Interviewer: What surface does this nanobody cover on its target, a BlaI/MecI/CopY family transcriptional regulator from Thalassobacter?

Designer: A largely helical face, with exposed hydrophobic side chains bordered by charged ones, plus nearby loops and a strand. All structures and binding effects here are computed, with nothing measured.

Interviewer: The target sequence is: MPTAAKLRALLKAMEEDLGFTDWPEHSKDIYYALQLLSEDGQHASLAELKKHKLTAEIAYPTLFRGLQKLIEEGKIRRVGTARSGLYEVVGDSSSD

The starting nanobody is: QVQLVETGGGSVQAGDSLTLSCAASERSSRIQLVGWYRQVPGKEREPVAALLVRRNMINYADSVEGRFTISRDNAKNTMYLRMSSLKPEDTAVYYCAAFVIRRGNNLRLYWGQGTQVTVSS

In silico complex, binder last:
Amino acid sequence: MPTAAKLRALLKAMEEDLGFTDWPEHSKDIYYALQLLSEDGQHASLAELKKHKLTAEIAYPTLFRGLQKLIEEGKIRRVGTARSGLYEVVGDSSSD
Amino acid sequence: QVQLVETGGGSVQAGDSLTLSCAASERSSRIQLVGWYRQVPGKEREPVAALLVRRNMINYADSVEGRFTISRDNAKNTMYLRMSSLKPEDTAVYYCAAFVIRRGNNLRLYWGQGTQVTVSS
């Protein structure tokens, strides 16, 4: 338990250094979940987000709004068609 | 694209020491948070040690505190995990991970391939 609290403190300090402190908490959780789900360049799915430990308890309308905010901020992008339900984290594409 | 490469894993006996290294393959080096995780088959990855680079803030898992030391050599863009007084319970695949700031102030998480540490009693 102390380990988990200390890791949260490290994350908060990093977020302060990067200017993420004004983000709603759900937006941060969605962003971190997408980072974890995008391991090895895999696209993350909405279905995976709904099951992920960080995001499973976020109501769907809130999850959708958080995804839209992250897209608007240029942090993630939608992959494929509008209905694919796939997302990727910006900054890892070789084509960009 | 940043790649992390772990080295230093191996088989040792209880009480022995090992040092793991994690080197970034590119000089793109706005690394913010680095860490070591470990995974036993059938279990989730668990955090072992983490370092917030700019603040030099360090955290250890309770199970390794006092035995393991994380450090970083900025000139070599390399992170280390020095493991002493190893126990059979430390047997796992060890991964390094890093949050790196990319173009457009975008944060990206990278993982290494993992290196096996086996500790025999």
């Amino acid at each position: 338990m102390p380990t988990a609290a200390k890791l949260r403190a490290l994350l908060k300090a990093m977020e302060e250094d990067l200017g993420f402190t004004d983000w709603p908490e759900h937006s941060k959780d969605i962003y971190y979940a997408l980072q974890l789900l995008s391991e090895d360049g895999q696209h993350a799915s909405l279905a995976e987000l709904k099951k992920h430990k960080l995001t499973a308890e976020i109501a769907y309308p809130t999850l959708f709004r958080g995804l839209q905010k992250l897209i608007e901020e240029g942090k993630i992008r939608r992959v494929g068609t509008a209905r694919s339900g796939l997302y990727e984290v910006v900054g890892d594409s070789s084509s960009d | 694209q940043v790649q992390l490469v772990e080295t230093g894993g191996g088989s040792v006996q209880a009480g022995d020491s090992l040092t793991l290294s994690c080197a970034a393959s590119e000089r793109s080096s706005r690394i913010q948070l680095v860490g070591w995780y470990r995974q036993v088959p059938g279990k989730e990855r668990e955090p072992v040690a983490a370092l917030l680079v700019r603040r030099n803030m360090i955290n250890y898992a309770d199970s390794v505190e006092g035995r393991f030391t994380i450090s970083r050599d900025n000139a070599k863009n390399t992170m280390y995990l020095r493991m002493s007084s190893l126990k059979p319970e430390d047997t796992a695949v060890y991964y390094c991970a890093a949050f790196v700031i990319r173009r457009g102030n975008n944060l990206r998480l990278y993982w290494g391939q993992g290196t096996q540490v086996t500790v025999s009693s």

Numbering is sequential along each chain, with no antibody scheme. Each mutant is built on and compared with the running best. What happens with R55Y/N106W?

Designer: R55, in CDR2, forms salt bridges with target E16 and D17, while N106, in CDR3, hydrogen-bonds to target K75. Predicted affinity is much lower, and no reliable pose emerges. Lost charge pairing or tryptophan's bulk could be responsible.

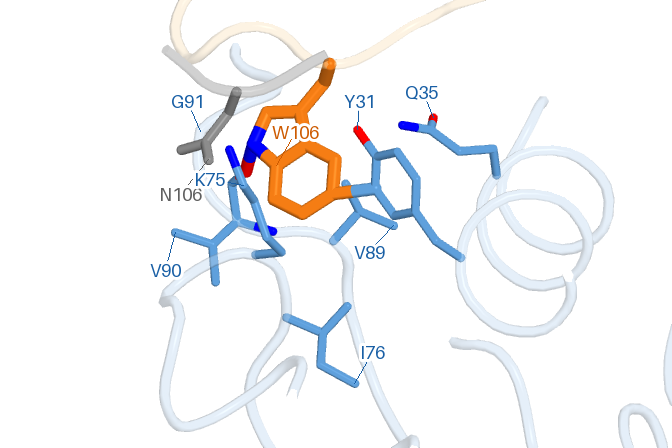
N106W near target K75 and V90, with the old side chain gray, the new one orange and target residues blue. These views use one predicted model apiece and draw its polar contacts as dashes; the text follows the consensus of the predictions, so the two can differ.

Interviewer: What about R108L, in CDR3?

Designer: R108 hydrogen-bonds to target Q35, lies against V89 and pairs with D92. Computed binding goes down, and the pose is uncertain. Leucine probably lacks the reach and polar tip this site favors.

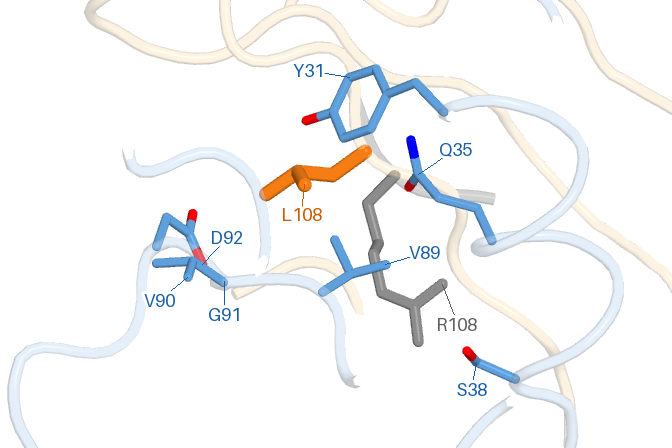
R108L with target Q35, V89 and D92.

Interviewer: And G104T/R108S?

Designer: G104 only grazes target K75, while R108 has those same contacts. Computed binding drops sharply, with no dependable placement. Serine may be too short, though threonine could also strain the loop.

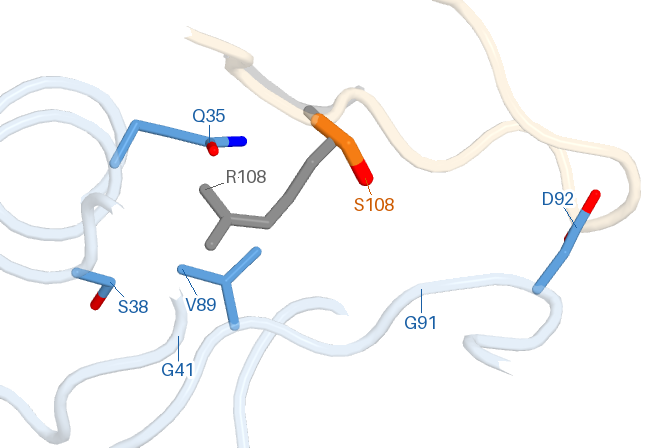
R108S near target Q35, V89 and D92.

Interviewer: What does L109N do?

Designer: L109, also in CDR3, rests on target Q35 and L36, with a backbone hydrogen bond to Q35. Predicted affinity is far lower and the docking unresolved. A polar amide is probably a poor partner for the target's leucine.

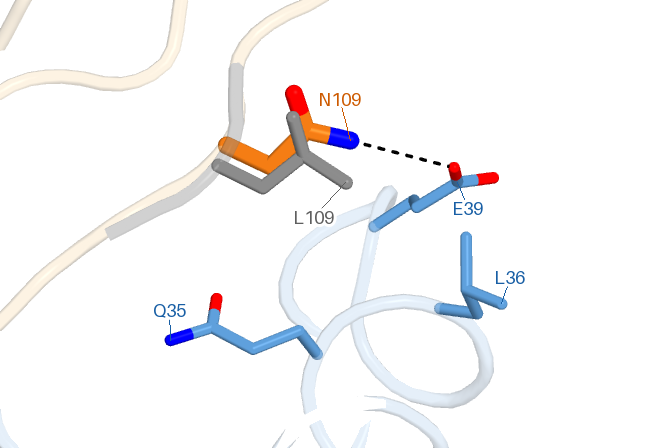
L109N beside target Q35, L36 and E39.

Interviewer: How about S29D, in CDR1?

Designer: S29 has no lasting contact with the target. Computed binding is essentially unchanged, so the starting design stays. Aspartate makes no steady contact either, and a salt bridge and hydrogen bond gained elsewhere bring no clear benefit.

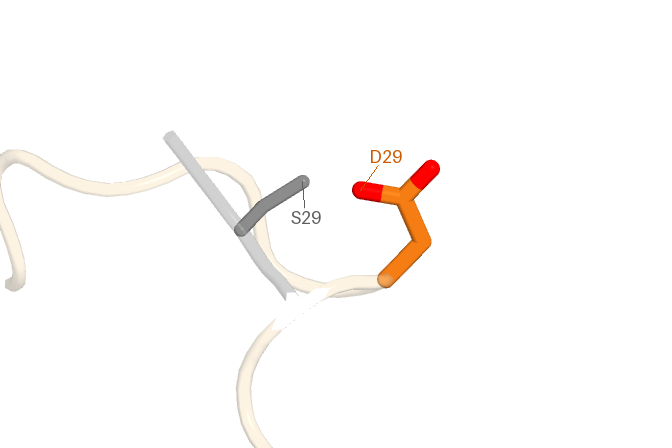
S29D, with the old binder laid onto the new pose and no target residue close enough to draw.

Interviewer: And L33G/I101H?

Designer: L33, in CDR1, covers target L10 and M14, and I101, in CDR3, touches target L18. Predicted affinity is much lower, without a trustworthy pose. Both changes plausibly weaken the cover over this hydrophobic patch.

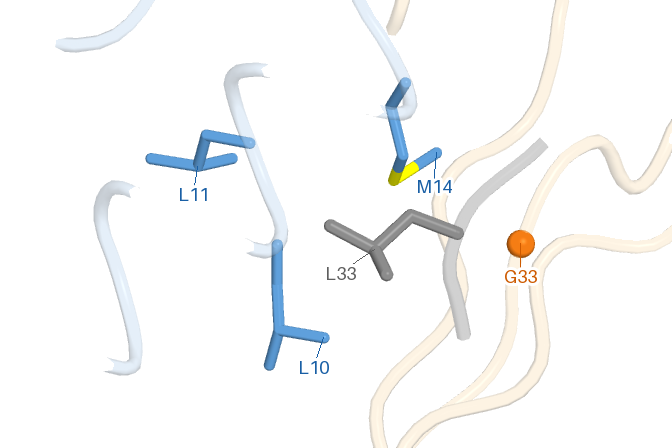
L33G with target L10, L11 and M14.

Interviewer: What comes of Q32A?

Designer: Q32, in CDR1, lies against target M14 and L18. Computed binding goes up, making this the running best. Alanine keeps the M14 contact, while binder E65 pairs with target K6 and the G104 backbone bonds to target K75. A small nonpolar group may sit more comfortably here than an amide.

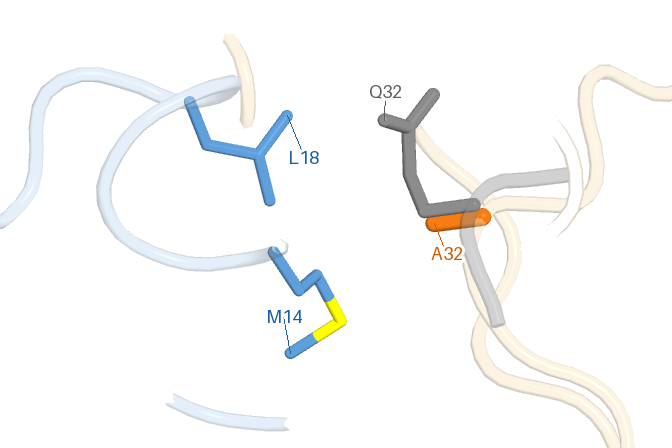
Q32A beside target M14 and L18.

Interviewer: Then I101V/L107P?

Designer: I101 touches target L18. L107, in CDR3, nestles against target M14, L18 and F20, and its backbone bonds to Y31 and Q35. Predicted affinity is lower. The hydrophobic contacts survive, but the Y31 bond disappears, probably because proline has no backbone NH to donate.

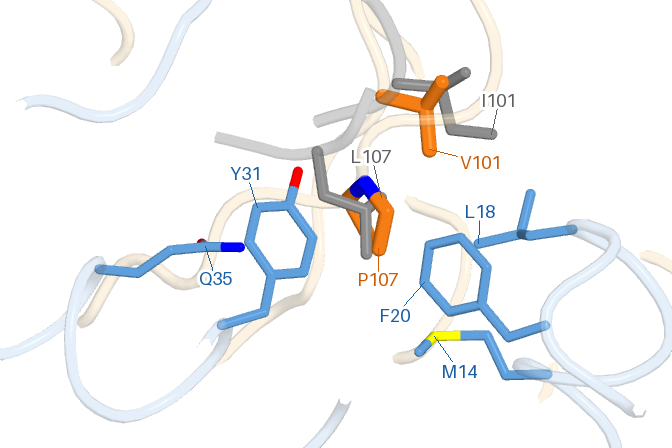
L107P/I101V with target M14, L18, F20, Y31 and Q35.

Interviewer: What about S29D/I58A?

Designer: S29 has no steady partner, and I58, in CDR2, just brushes target L10. Computed binding goes down. Neither new residue holds a contact, and neighboring N59 leaves target L7 while bonding to K6. Since S29D alone was neutral earlier, I58 may help support CDR2.

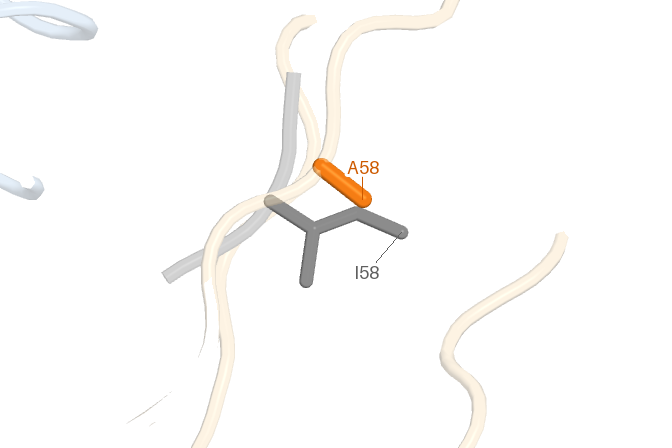
I58A, with no target residue close enough to draw.

Interviewer: And A32V/A50S?

Designer: A32 touches target M14, and A50, in CDR2, skims target L7 and L10. The mutant has lower predicted affinity. Valine meets L18 instead of M14, serine only skims L10, and binder F99 loses target M14 and Y32. Crowding by valine is possible, but serine may contribute.

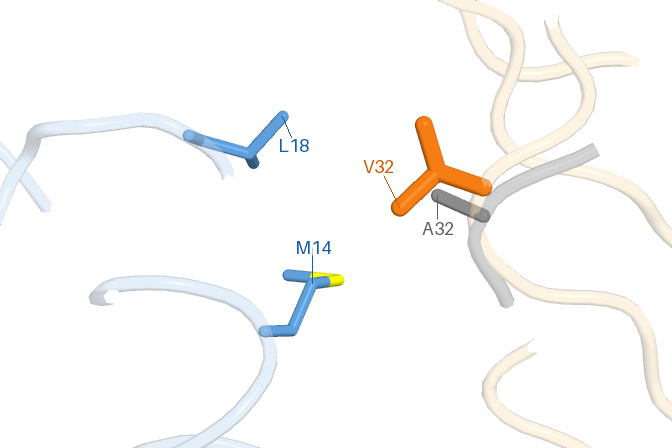
A32V near target M14 and L18.

Interviewer: How does R108S/L109S fare?

Designer: R108 now lies along target V89 and G91, and L109 against target Q35 and L36. Computed binding falls steeply, leaving no credible pose. Two serines presumably fill too little of either site.

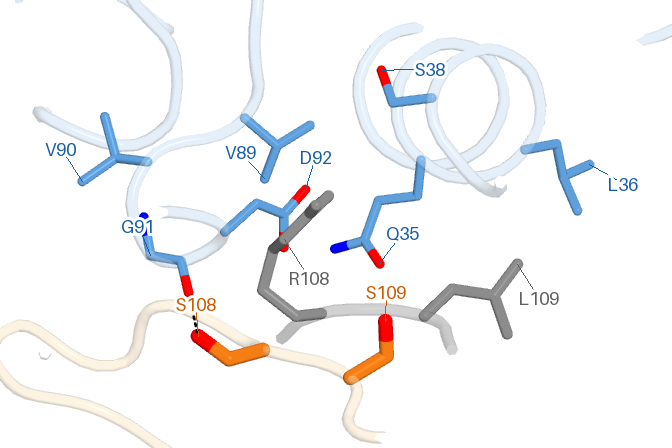
R108S/L109S with target Q35, L36, V89 and G91.

Interviewer: What about I101V/G104R?

Designer: I101 contacts target L18, and the G104 backbone bonds to target K75. Predicted affinity is higher, and both changes join Q32A in the running best. The new residues keep the same contacts, which leaves the gain unexplained and neither change with sole credit.

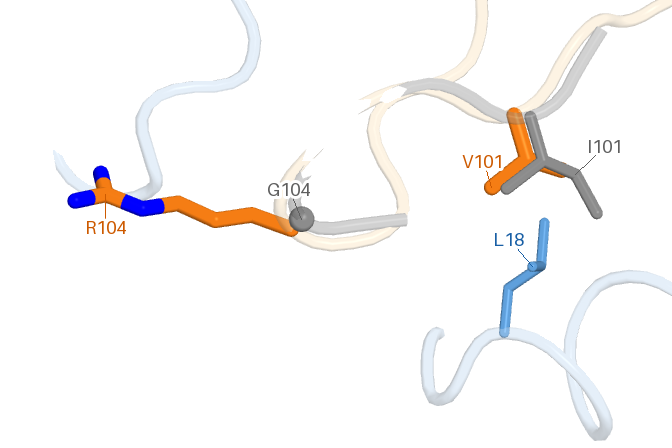
G104R/I101V with target L18.

Interviewer: And N106R/L109A?

Designer: N106 hydrogen-bonds to target K75 and the G74 backbone, while L109 covers target Q35 and L36. Computed binding goes far down, and the placement is unreliable. Arginine may fit poorly beside a lysine, and alanine offers L36 little surface.

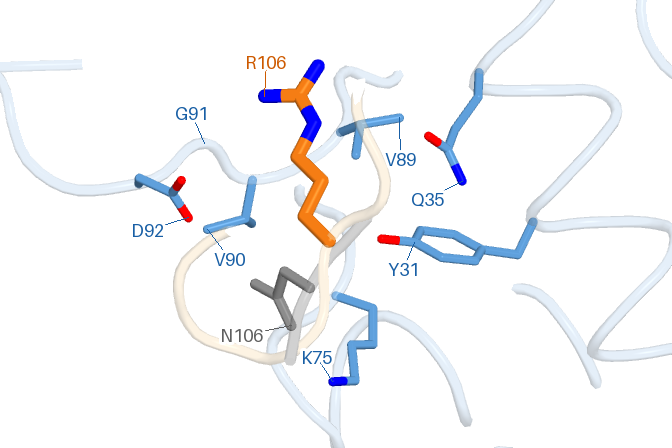
N106R near target K75, V89 and V90.

Interviewer: What does F99L do?

Designer: F99, in CDR3, spans target M14, Y32 and Q35. Predicted affinity is much lower. Leucine reaches only M14, and the binder's salt bridges from R45 to target E39 and from D62 to target K6 vanish. The broad ring seems necessary to span this site.

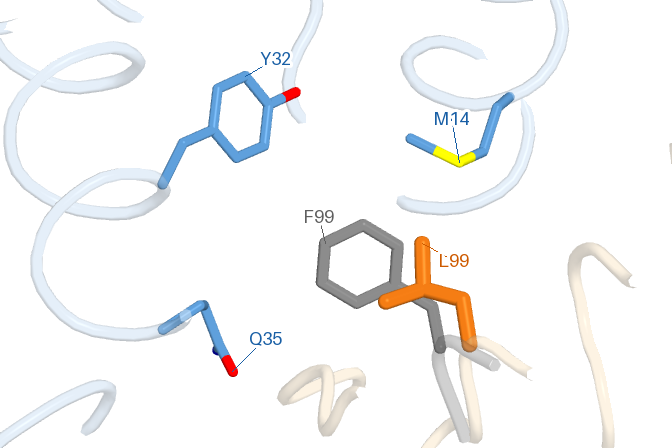
F99L with target M14, Y32 and Q35.

Interviewer: How about N106Y?

Designer: N106 has its hydrogen bonds to target G74 and K75. Computed binding goes down substantially. Tyrosine lies against target V90, G91 and D96 instead, and binder R104 and N105 lose their bonds to target K75 and L18. The compact amide probably anchors the loop, consistent with the tryptophan and arginine mutants.

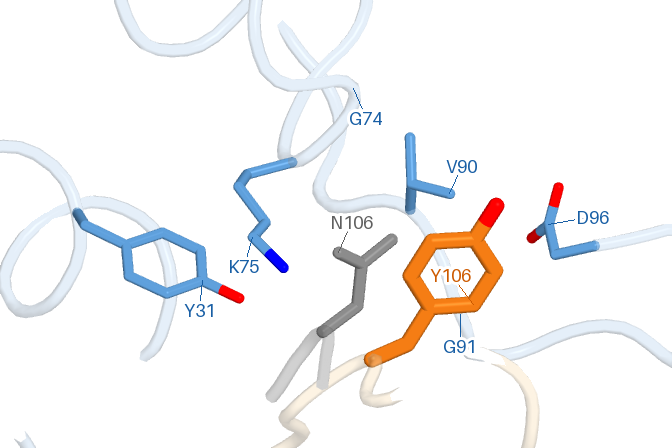
N106Y near target G74, K75, V90, G91 and D96.

Interviewer: And A50R/N59S?

Designer: A50 skims target L7 and L10, and N59, in CDR2, lies across target K6, L7 and L10. Predicted affinity is far lower. Arginine touches L7, serine only grazes the helix, and binder M57 loses L10. Crowding at 50 or lost coverage at 59 could explain it.

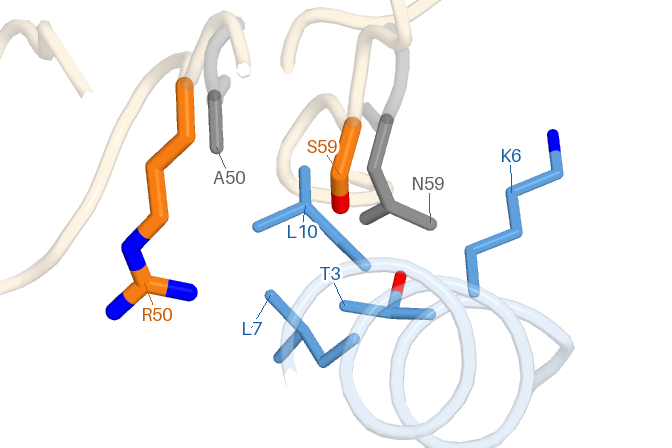
N59S/A50R with target T3, K6, L7 and L10.

Interviewer: What happens with N59R/R102Y?

Designer: N59 covers that same stretch, and R102, in CDR3, hardly reaches target G91. Computed binding goes up, so both enter the running best. R59 lies along target K6 and L10, and Y102 against target G91 and D92. Binder Y60 and N106 gain hydrogen bonds to target K6 and V90. Either new side chain may improve the fit.

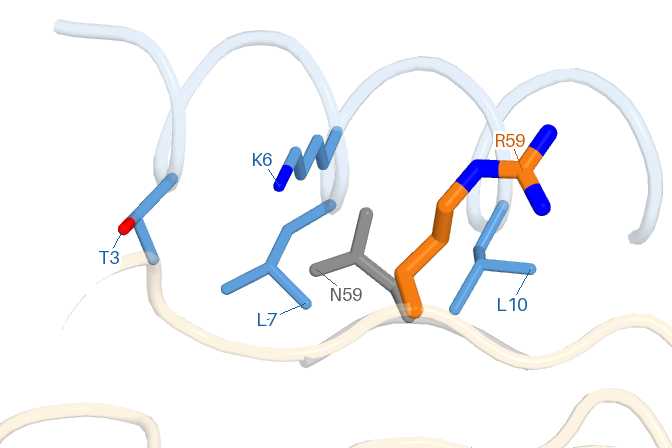
N59R beside target T3, K6, L7 and L10.

Interviewer: And R108A?

Designer: R108 here bonds to the target's S38 backbone and lies along V89 and G91. Predicted affinity is much lower, with no convincing pose. The D92 salt bridge was already absent, so arginine's length and hydrogen bonding probably matter more than that particular pairing.

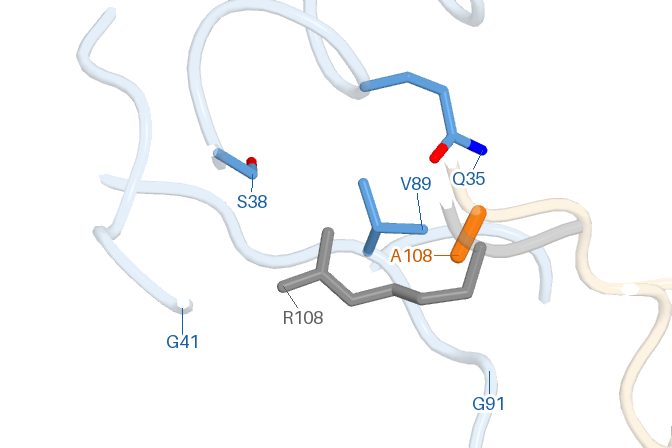
R108A laid onto the earlier design's pose, near target S38, V89 and G91.

Interviewer: What does F99L do in this background?

Designer: F99 still spans target M14, Y32 and Q35. Computed binding goes down. Leucine again retains only M14, suggesting that the ring remains useful.

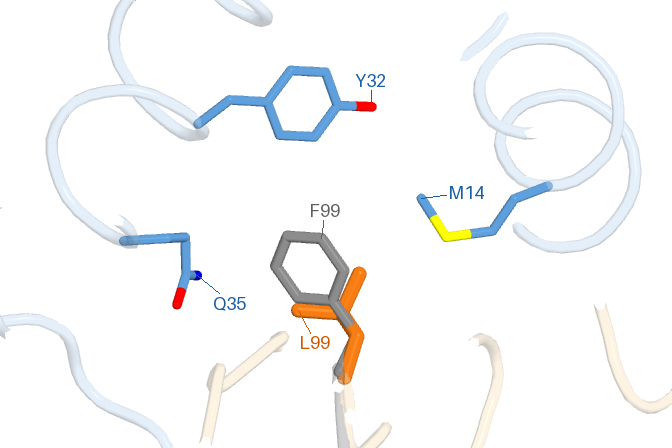
F99L near target M14, Y32 and Q35.

Interviewer: Which design comes out best overall?

Designer: The one carrying Q32A/N59R/I101V/R102Y/G104R, with a confidently modelled interface and far higher predicted affinity than the start. Its sequence is: QVQLVETGGGSVQAGDSLTLSCAASERSSRIALVGWYRQVPGKEREPVAALLVRRNMIRYADSVEGRFTISRDNAKNTMYLRMSSLKPEDTAVYYCAAFVVYRRNNLRLYWGQGTQVTVSS

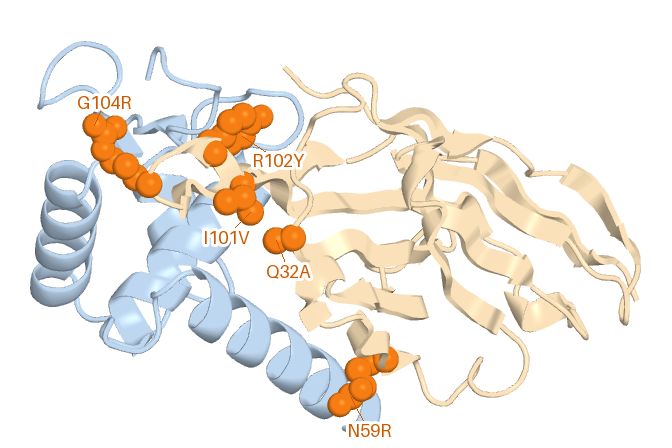
The final complex, target pale blue and binder pale orange, with side chains that differ from the start as orange spheres.

Interviewer: So what does this target want from a binder?

Designer: The predictions favor hydrophobic cover over target L10, M14, L18, F20 and L36, supplied by binder L33, V101, L107 and L109, with a small alanine at 32 and an aromatic ring at 99. CDR3 does best with compact, polar N106, long R108, and backbone hydrogen bonds from 107 and 109 to target Y31 and Q35.

At the rim, the modelled interface pairs binder R54 and R55 with the target's acidic E16/D17 patch, R45 with target E39, and D62 and E65 with target K6. R59 with Y102, and V101 with R104, are favored as pairs.

The predictions argue against shortening 108, putting polar or small residues at 109, enlarging 106 or replacing the ring at 99 with leucine. Proline at 107 and substitutions at 50 also look unfavorable, though these appear only alongside other changes.